# Tuning a minibinder against a mycobacterial anti-anti-sigma factor

The target was an anti-anti-sigma factor from Mycobacteriaceae: MGITARIPAPKSPFRYGNPAIDCAGAEVHTRCRQLASVMSVTGVVDEHNVECLAERARHCVIPEKAFILDLTAVTAFAKAGVDLLDAIDQACYDRGVEWSLVAGDAIAHALIAHTEDPQLPITRSVAEALHHFSDVVDERRRLLPILTKSA

The starting design was a 91-residue minibinder: MRVIEIDENYAELEGDGIEVAEIREGDMVIINVRYKGVQYRFEEDREDLDIELFIYFSVQYMINELGLEDEEELERVRRILREAYERLRRR

Computed backbone of the complex, before any changes:
């Protein structure tokens, strides 16, 4: 029969969840801090989902806060995925947004190989990236306190 | 603004189709906003949370996701988010 199987009454996705957006083989979770928007990708980055991921990223690049691409839960990153990095870099450049690329060792090596850039700056954790942006804000406040304070 | 649930570590409010929920985990506060099927998850240490930044970034995300252009709708969203935030701070 066509009746959908009933799911036991789970906790509401709104109440306790951070629902993912699905991009053909990858799941995207977005969470926002005042210092930065964090886009976390789980799964595979390849030619089948790179444009979907790029569109998600462009929606998360907001002037006046940093952006973090978190690849720590990515299990494979194909060469076609470099287009994601290019799209994010362009969006951030266009909006004056600083961004950080976060990845573990295996994906970092794949990224360096695919981009052929041994100086590609890759941060090891979201916490380290947030700390960097906190330092950037503090330095701006020290030099230009009016720009970093509300009245 | 309608209260759906309020207890020590969780609150949920709704006004004019805008749903706001707060989860407290130690010093960390998570505020989820849902509107027209789009959900925004904000996380911050409680002592660092700023009402004006919360409203601004929530609205900017909704504009990006939904393409909102109507000034009356945007002002309504801002007003409801402010009311919800203030209610959450008073508990």
């Amino acid at each position: 029969m066509g009746i959908t199987a009933r799911i036991p009454a789970p906790k509401s996705p709104f109440r306790y969840g951070n629902p993912a957006i699905d991009c053909a083989g990858a799941e995207v979770h977005t969470r926002c801090r005042q210092l930065a928007s964090v886009m976390s990708v789980t799964g595979v980055v390849d030619e089948h989902n790179v444009e979907c991921l790029a569109e998600r990223a462009r929606h998360c690049v907001i002037p006046e806060k940093a952006f973090i691409l978190d690849l720590t839960a990515v299990t494979a990153f194909a060469k076609a995925g470099v287009d994601l990095l290019d799209a994010i870099d362009q969006a951030c450049y266009d909006r004056g947004v600083e961004w950080s690329l976060v990845a573990g060792d295996a994906i970092a090596h794949a990224l360096i190989a695919h981009t052929e850039d041994p100086q590609l700056p890759i941060t090891r954790s979201v916490a380290e990236a947030l700390h960097h942006f906190s330092d950037v804000v503090d330095e701006r406040r020290r030099l230009l306190p009016i720009l970093t304070k509300s009245a | 603004m309608r209260v759906i649930e309020i207890d020590e570590n969780y609150a949920e409010l709704e006004g004019d189709g805008i749903e706001v929920a707060e989860i407290r985990e130690g010093d960390m506060v998570i505020i989820n906003v849902r509107y027209k099927g789009v959900q925004y998850r904000f996380e911050e240490d409680r002592e660092d949370l700023d009402i004006e930044l919360f409203i601004y970034f929530s609205v900017q995300y909704m504009i990006n996701e939904l393409g909102l252009e109507d000034e009356e709708e945007l002002e309504r969203v801002r007003r409801i988010l402010r009311e919800a935030y203030e209610r959450l701070r008073r508990r």

The site centered on the target strand R31–R33 and the loops around it. In the starting model, binder strand 5 paired with that strand through backbone hydrogen bonds to target C32, and several binder residues gathered around target Q34. On one side, the binder's sheet met the target loop carrying F14, R15 and Y16. On the other, its first helix lay against target H59, I62, E64 and K65.

All structures and binding effects described here came from computational prediction, not from experiment.

## 1. E44Q/F57R

The E44Q/F57R candidate was predicted to bind far more weakly than the starting design, and no reliable complex emerged. Binder E44, on strand 5, had formed a salt bridge with target R33, while F57, on helix 1, had rested against target I62 and K65. Neutralizing the acid or replacing the ring with a positive charge beside a lysine could each have been costly.

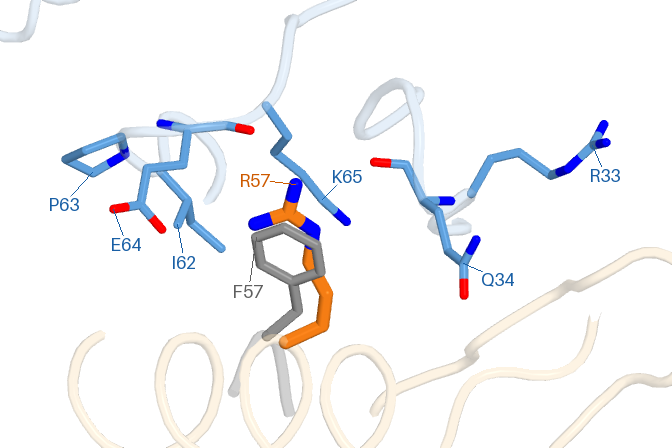
F57R laid onto the earlier pose near target I62, E64 and K65, with the old side chain gray, the new one orange and target residues blue. Each close-up shows one of several predicted models, with close polar atoms joined by dashes; the text counts only contacts that most of the models share.

## 2. Y40F/R41E

Y40F/R41E, on strand 5, came out far behind in the prediction. Binder F40 still touched target C32, and E41 retained both the contact with target N18 and the backbone pairing. Elsewhere, packing against target Y16 and R31 was lost. The charge reversal may have mattered, but these modest contact changes hardly explained so large a drop.

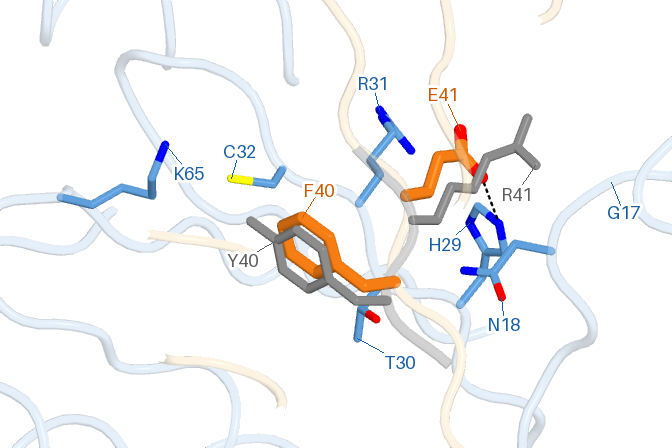
R41E and Y40F with target N18, R31, C32 and K65.

## 3. E12D/L53F

Predicted binding was essentially unchanged by E12D/L53F, and the pair was not kept. On strand 2, the shorter D12 preserved the salt bridge to target R15 but no longer reached target F14. On helix 1, the larger F53 stayed against target Q34 and extended to target K65. Gains and losses may simply have cancelled.

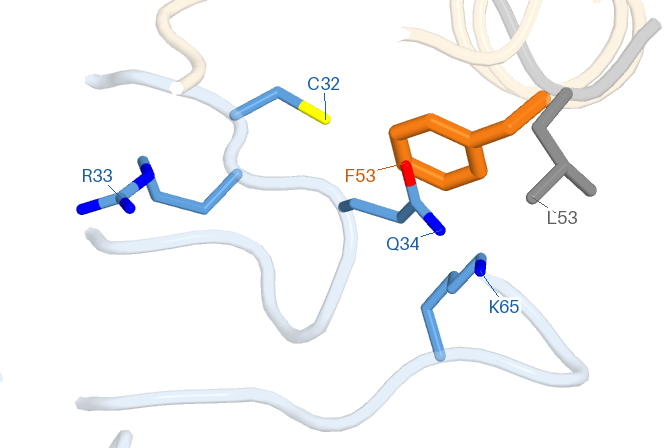
L53F beside target Q34 and K65.

## 4. Y40N/F42V

Y40N/F42V was computed to be strongly unfavorable, and the binder could not be placed with confidence. The two strand 5 aromatics had covered target C32 and Q34, respectively. Shrinking both presumably removed packing surface from the middle of the interface, though their separate shares were unknown.

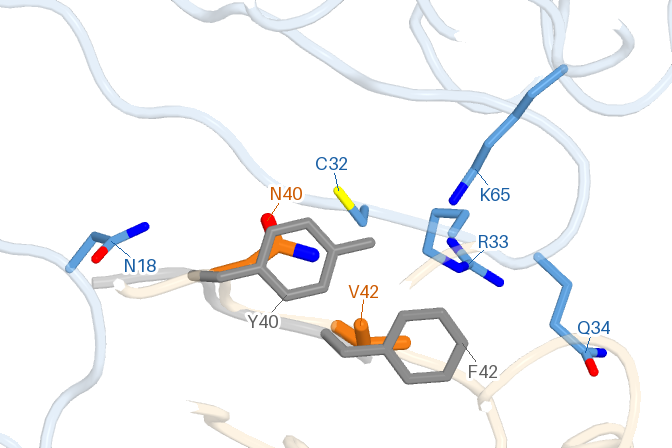
F42V and Y40N near target C32, R33 and Q34.

## 5. F42Q/D50S

With F42Q/D50S, the binder was predicted to bind more tightly, and this became the best design so far. Binder F42 had leaned on target Q34, whereas Q42 lay against target R33. Loop residue 50 kept its backbone hydrogen bond to target Q34, which requires no particular side chain. Helix 1 gained contacts with target H59, although binder R41 lost its backbone pairing with target C32.

A flexible amide may suit this polar patch better than a phenyl ring, but the gain could not be assigned to either mutation alone.

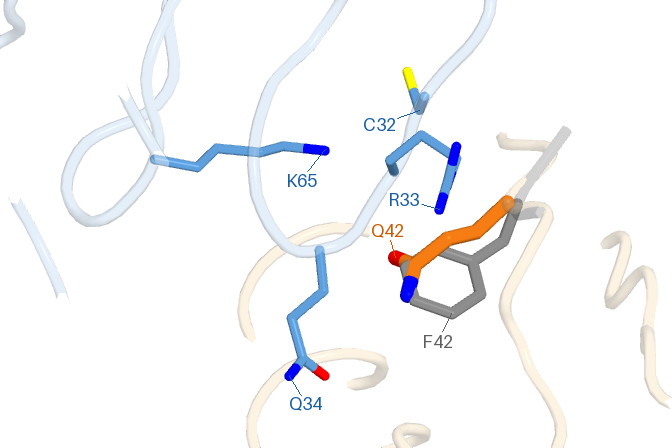
F42Q with target C32, R33, Q34 and K65.

## 6. E5G/Y40F

Adding E5G/Y40F put the candidate far behind the best design so far in the prediction. Glycine on strand 1 removed the salt bridge to target R15, and it generally supports a sheet poorly. Binder F40 still touched target C32 but lacked the hydroxyl through which Y40 had by now come to bond with target K65. Either loss could have contributed, though that bond could not explain candidate 2, whose parent lacked it.

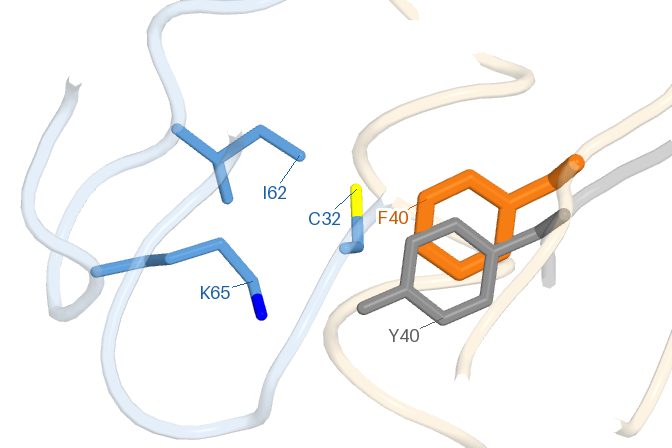
Y40F among target C32, I62 and K65.

## 7. D48L/F57M

Much weaker binding was predicted for D48L/F57M, with no dependable docking arrangement. Binder D48 had held target Q34 through a loop backbone hydrogen bond, and F57 had nestled among target Q34, I62, E64 and K65. Leucine might have disturbed the loop, while flexible methionine could have been a poor substitute for a broad, rigid ring.

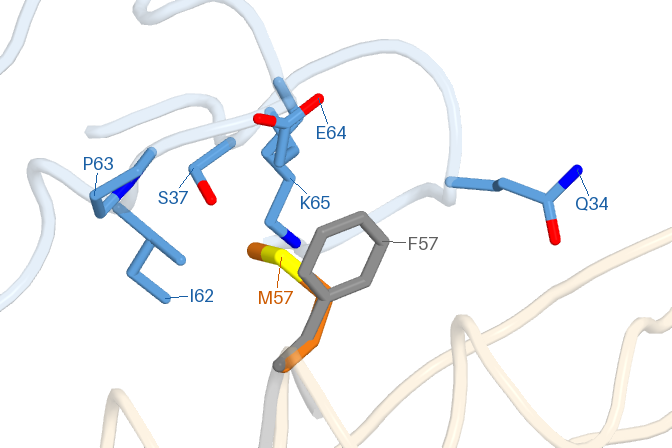
F57M laid onto the earlier pose, with target Q34, I62, E64 and K65.

## 8. I23R/Y61R

I23R/Y61R came out ahead in the prediction and was carried forward along with F42Q/D50S. On strand 3, I23 had touched target R15, whereas R23 lay against target Y16. On helix 1, Y61 had contacted target R56, H59 and I62, whereas R61 formed a salt bridge with target E64. Arginine plausibly suited both places, since it can lie along an aromatic ring or pair with an acid.

The whole binder also shifted. The salt bridge from binder E5 to target R15 disappeared, binder Y10 and I30 met target Y16, and binder M28 reached target R31. In this arrangement, helix 1 also touched target L35, V137 and R141. The benefit may have reflected this reseating as much as either arginine's own contacts.

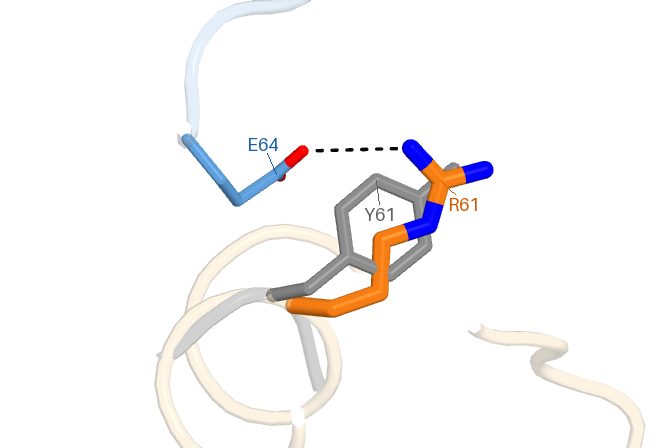
Y61R and target E64, with the old binder laid onto the new pose.

## 9. F57M/E65D

The helix 1 pair F57M/E65D was computed to be highly unfavorable and gave no trustworthy complex. In the best design so far, binder F57 sat among target Q34, L35, E64, K65 and V137, while binder E65 lay near the like charge of target E64. If shortening the acid relieved any repulsion, that did not rescue the pair.

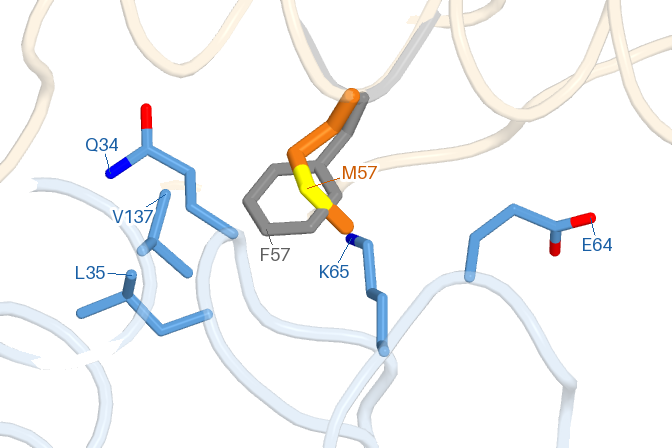
F57M superimposed on the earlier pose, with target Q34, L35, E64, K65 and V137.

## 10. Q39I/F57M

Q39I/F57M was predicted to bind much more weakly, and the binder's position was left uncertain. Binder Q39, on strand 5, had touched target F14, a reasonable partner for isoleucine in principle. The recurrence of F57M cast suspicion on the loss of the ring, without clearing Q39I.

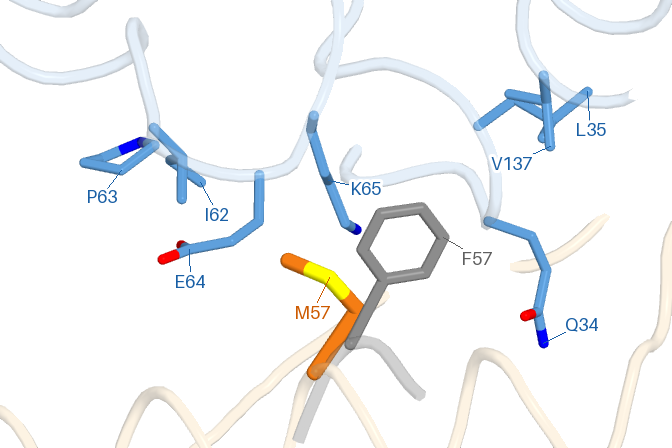
F57M near target Q34, L35, K65 and V137.

## 11. Q39I/L53T

The prediction placed Q39I/L53T far behind. Binder I39 kept target F14 and added target P19, but T53 lost the hold that leucine had on target Q34 and L35. The binder moved, regaining contacts with target R15 while giving up packing on target Y16 and R31. Threonine is shorter, more polar and less comfortable in a helix, making it a plausible but unproven cause.

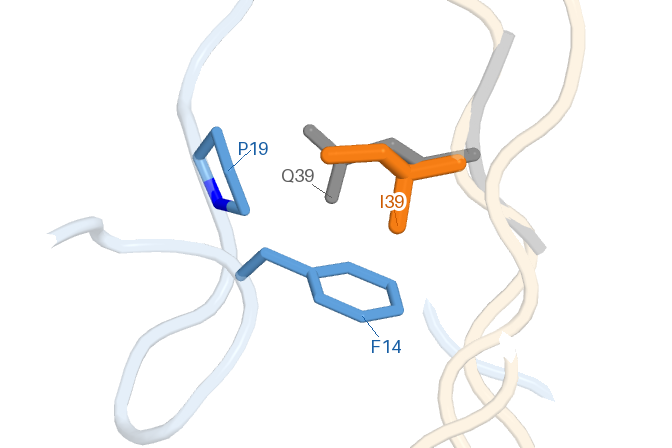
Q39I with target F14 and P19, the old binder laid onto the new pose.

## 12. E65D/V77L

E65D/V77L was computed to be very unfavorable. Binder D65 no longer sat near target E64, and position 77, on helix 2, made no persistent target contact before or after. Nevertheless, the pose changed, and binder N32 and R34 lost their hydrogen bonds to the target backbone. An indirect effect seemed possible, since aspartate favors helices less than glutamate and a larger residue at 77 could alter internal packing.

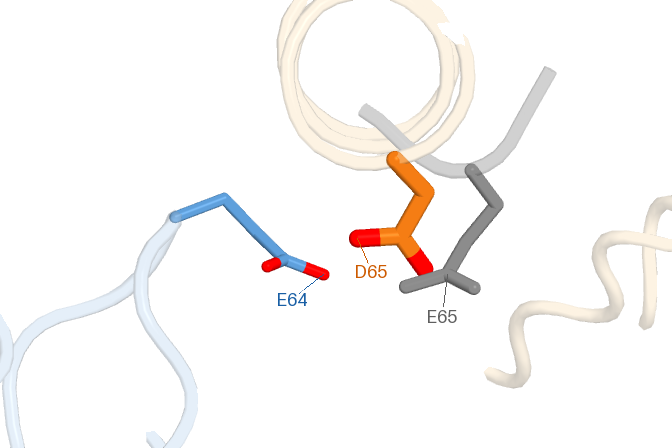
E65D with target E64.

## 13. D48L/E65D

The D48L/E65D candidate was predicted to bind far more weakly. Binder L48 only grazed target R33 and Q34, and the backbone hydrogen bond made by D48 was gone. Binder D65 remained close to target E64, so the like charges persisted. Aspartate at 48 may have helped shape the loop for that bond, although E65D could also have contributed to the loss.

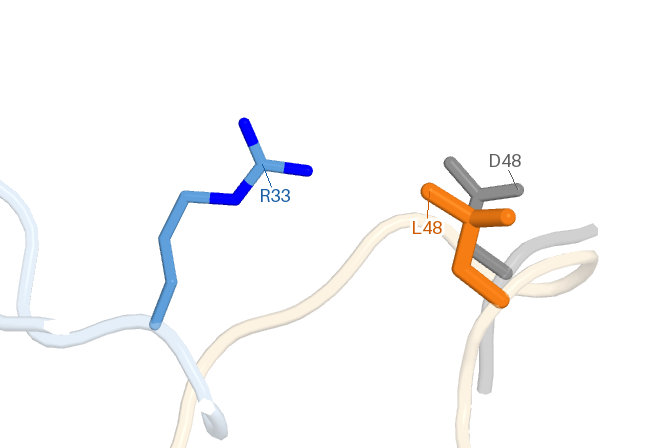
D48L beside target R33.

## 14. D16E/E52D

D16E/E52D came out about level in the prediction and was not adopted. Binder loop position 16 had no lasting target contact with either acid. On helix 1, D52 lost the packing that glutamate had made against target R141 but kept the salt bridge, suggesting that charge mattered more than length here.

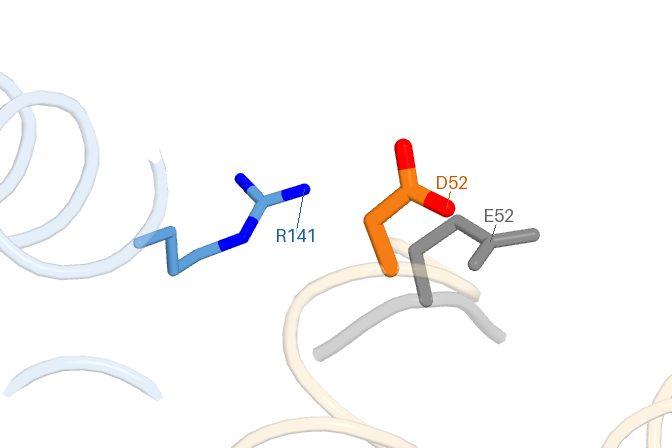
E52D with target R141.

## 15. L53T/F57M

Combining L53T/F57M was computed to be strongly unfavorable, and no convincing bound arrangement was found. The original side chains, one helical turn apart, had jointly covered target Q34 and L35. Changing both probably dismantled a continuous hydrophobic patch on helix 1.

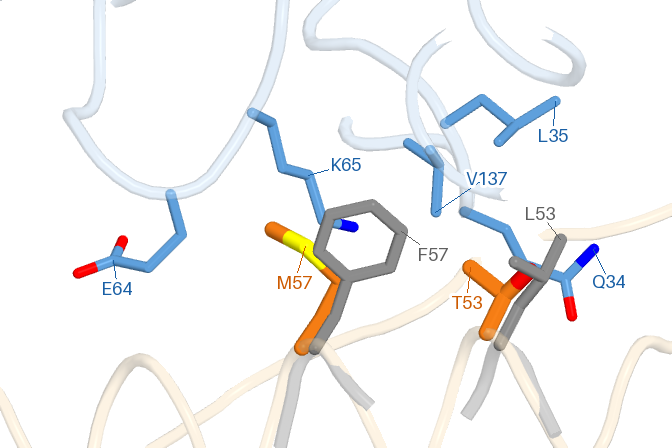
F57M and L53T laid onto the earlier pose, near target Q34, L35 and V137.

## 16. E52D/F57M

E52D/F57M fell far behind in the prediction. Binder M57 touched only target L35, losing the ring's contacts with target Q34, E64, K65 and V137. Binder D52 scarcely reached target R141, and binder Y40 lost its hydrogen bond to target K65.

Because E52D had been tolerated in candidate 14, this was the clearest evidence against F57M. Hydrophobicity alone was apparently insufficient, and the ring's breadth probably let it span several target segments.

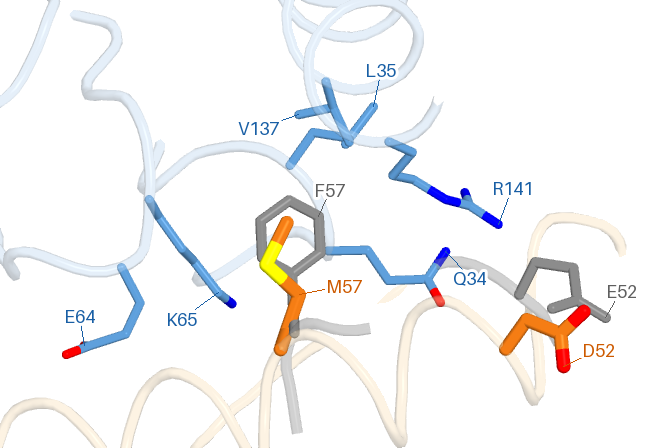
F57M and E52D with target L35, K65, V137 and R141.

## 17. V33A/R34F

Far weaker binding was predicted for V33A/R34F, on strand 4. Binder R34 had lain against target F14 and bonded to the backbone of target S12, while V33 had only brushed target F14. Neither replacement maintained a target contact, and the binder shifted, losing further contacts along that loop. Phenylalanine cannot supply arginine's hydrogen bond, and alanine may have weakened the strand, so either could have been responsible.

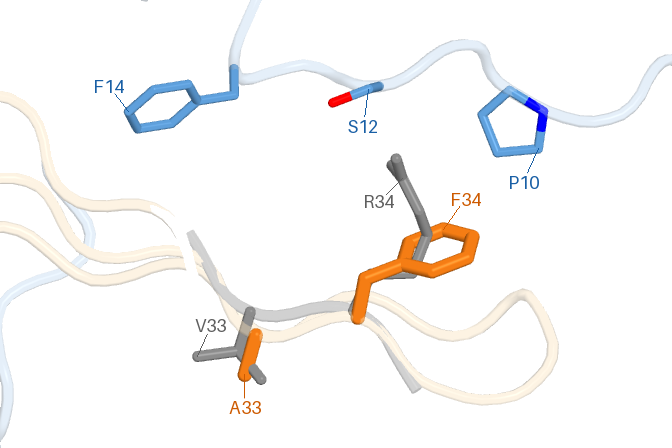
R34F and V33A near target P10, S12 and F14.

## The final design

The best design overall was candidate 8, carrying I23R/F42Q/D50S/Y61R: MRVIEIDENYAELEGDGIEVAERREGDMVIINVRYKGVQYRQEEDREDLSIELFIYFSVQRMINELGLEDEEELERVRRILREAYERLRRR

It came out far ahead of the starting design in the prediction, with a confidently modelled interface.

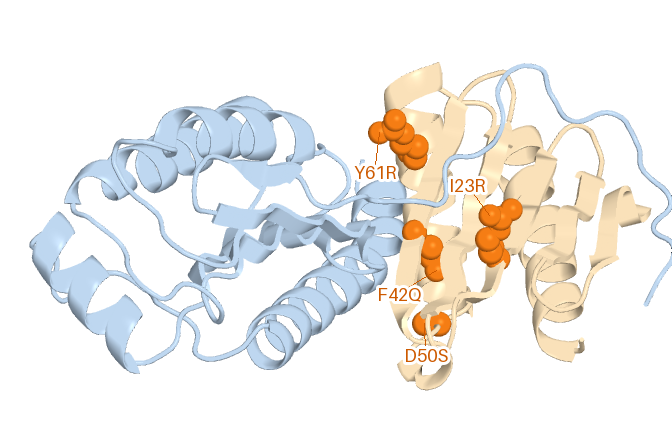
The final complex, with the target pale blue, the binder pale orange and the side chains that differ from the start as orange spheres.

## What this target wants from a binder

At the center, the predictions favored an edge strand paired with target C32, with acids at binder positions 43 and 44 facing target R31 and R33. The following loop offered backbone hydrogen bonds to target Q34 from D48 and S50, and the polar combination Q42/S50 was preferred to F42/D50. Binder Y40 bonded to target K65, and every candidate that replaced it fared poorly, though always with a second mutation.

On helix 1, the best-supported preference was for phenylalanine at 57, beside a substantial hydrophobic residue at 53, together covering target Q34 and L35. Complementary charges flanked this patch, with an acid at binder 52 for target R141 and arginine at binder 61 for target E64. That arginine was favored together with binder R23, which joined Y10 and I30 around target Y16. Binder N32 and R34 enclosed target F14 and bonded to the neighboring backbone.

The predictions argued most clearly against methionine at binder 57. On the evidence of paired mutations only, they also discouraged threonine at 53, leucine at 48, isoleucine at 39, aspartate at 65 and the loss of arginine at 34. Overall, they favored a binder that gripped the target's backbone with hydrogen bonds, matched its exposed charges and kept a broad aromatic ring seated between its loops.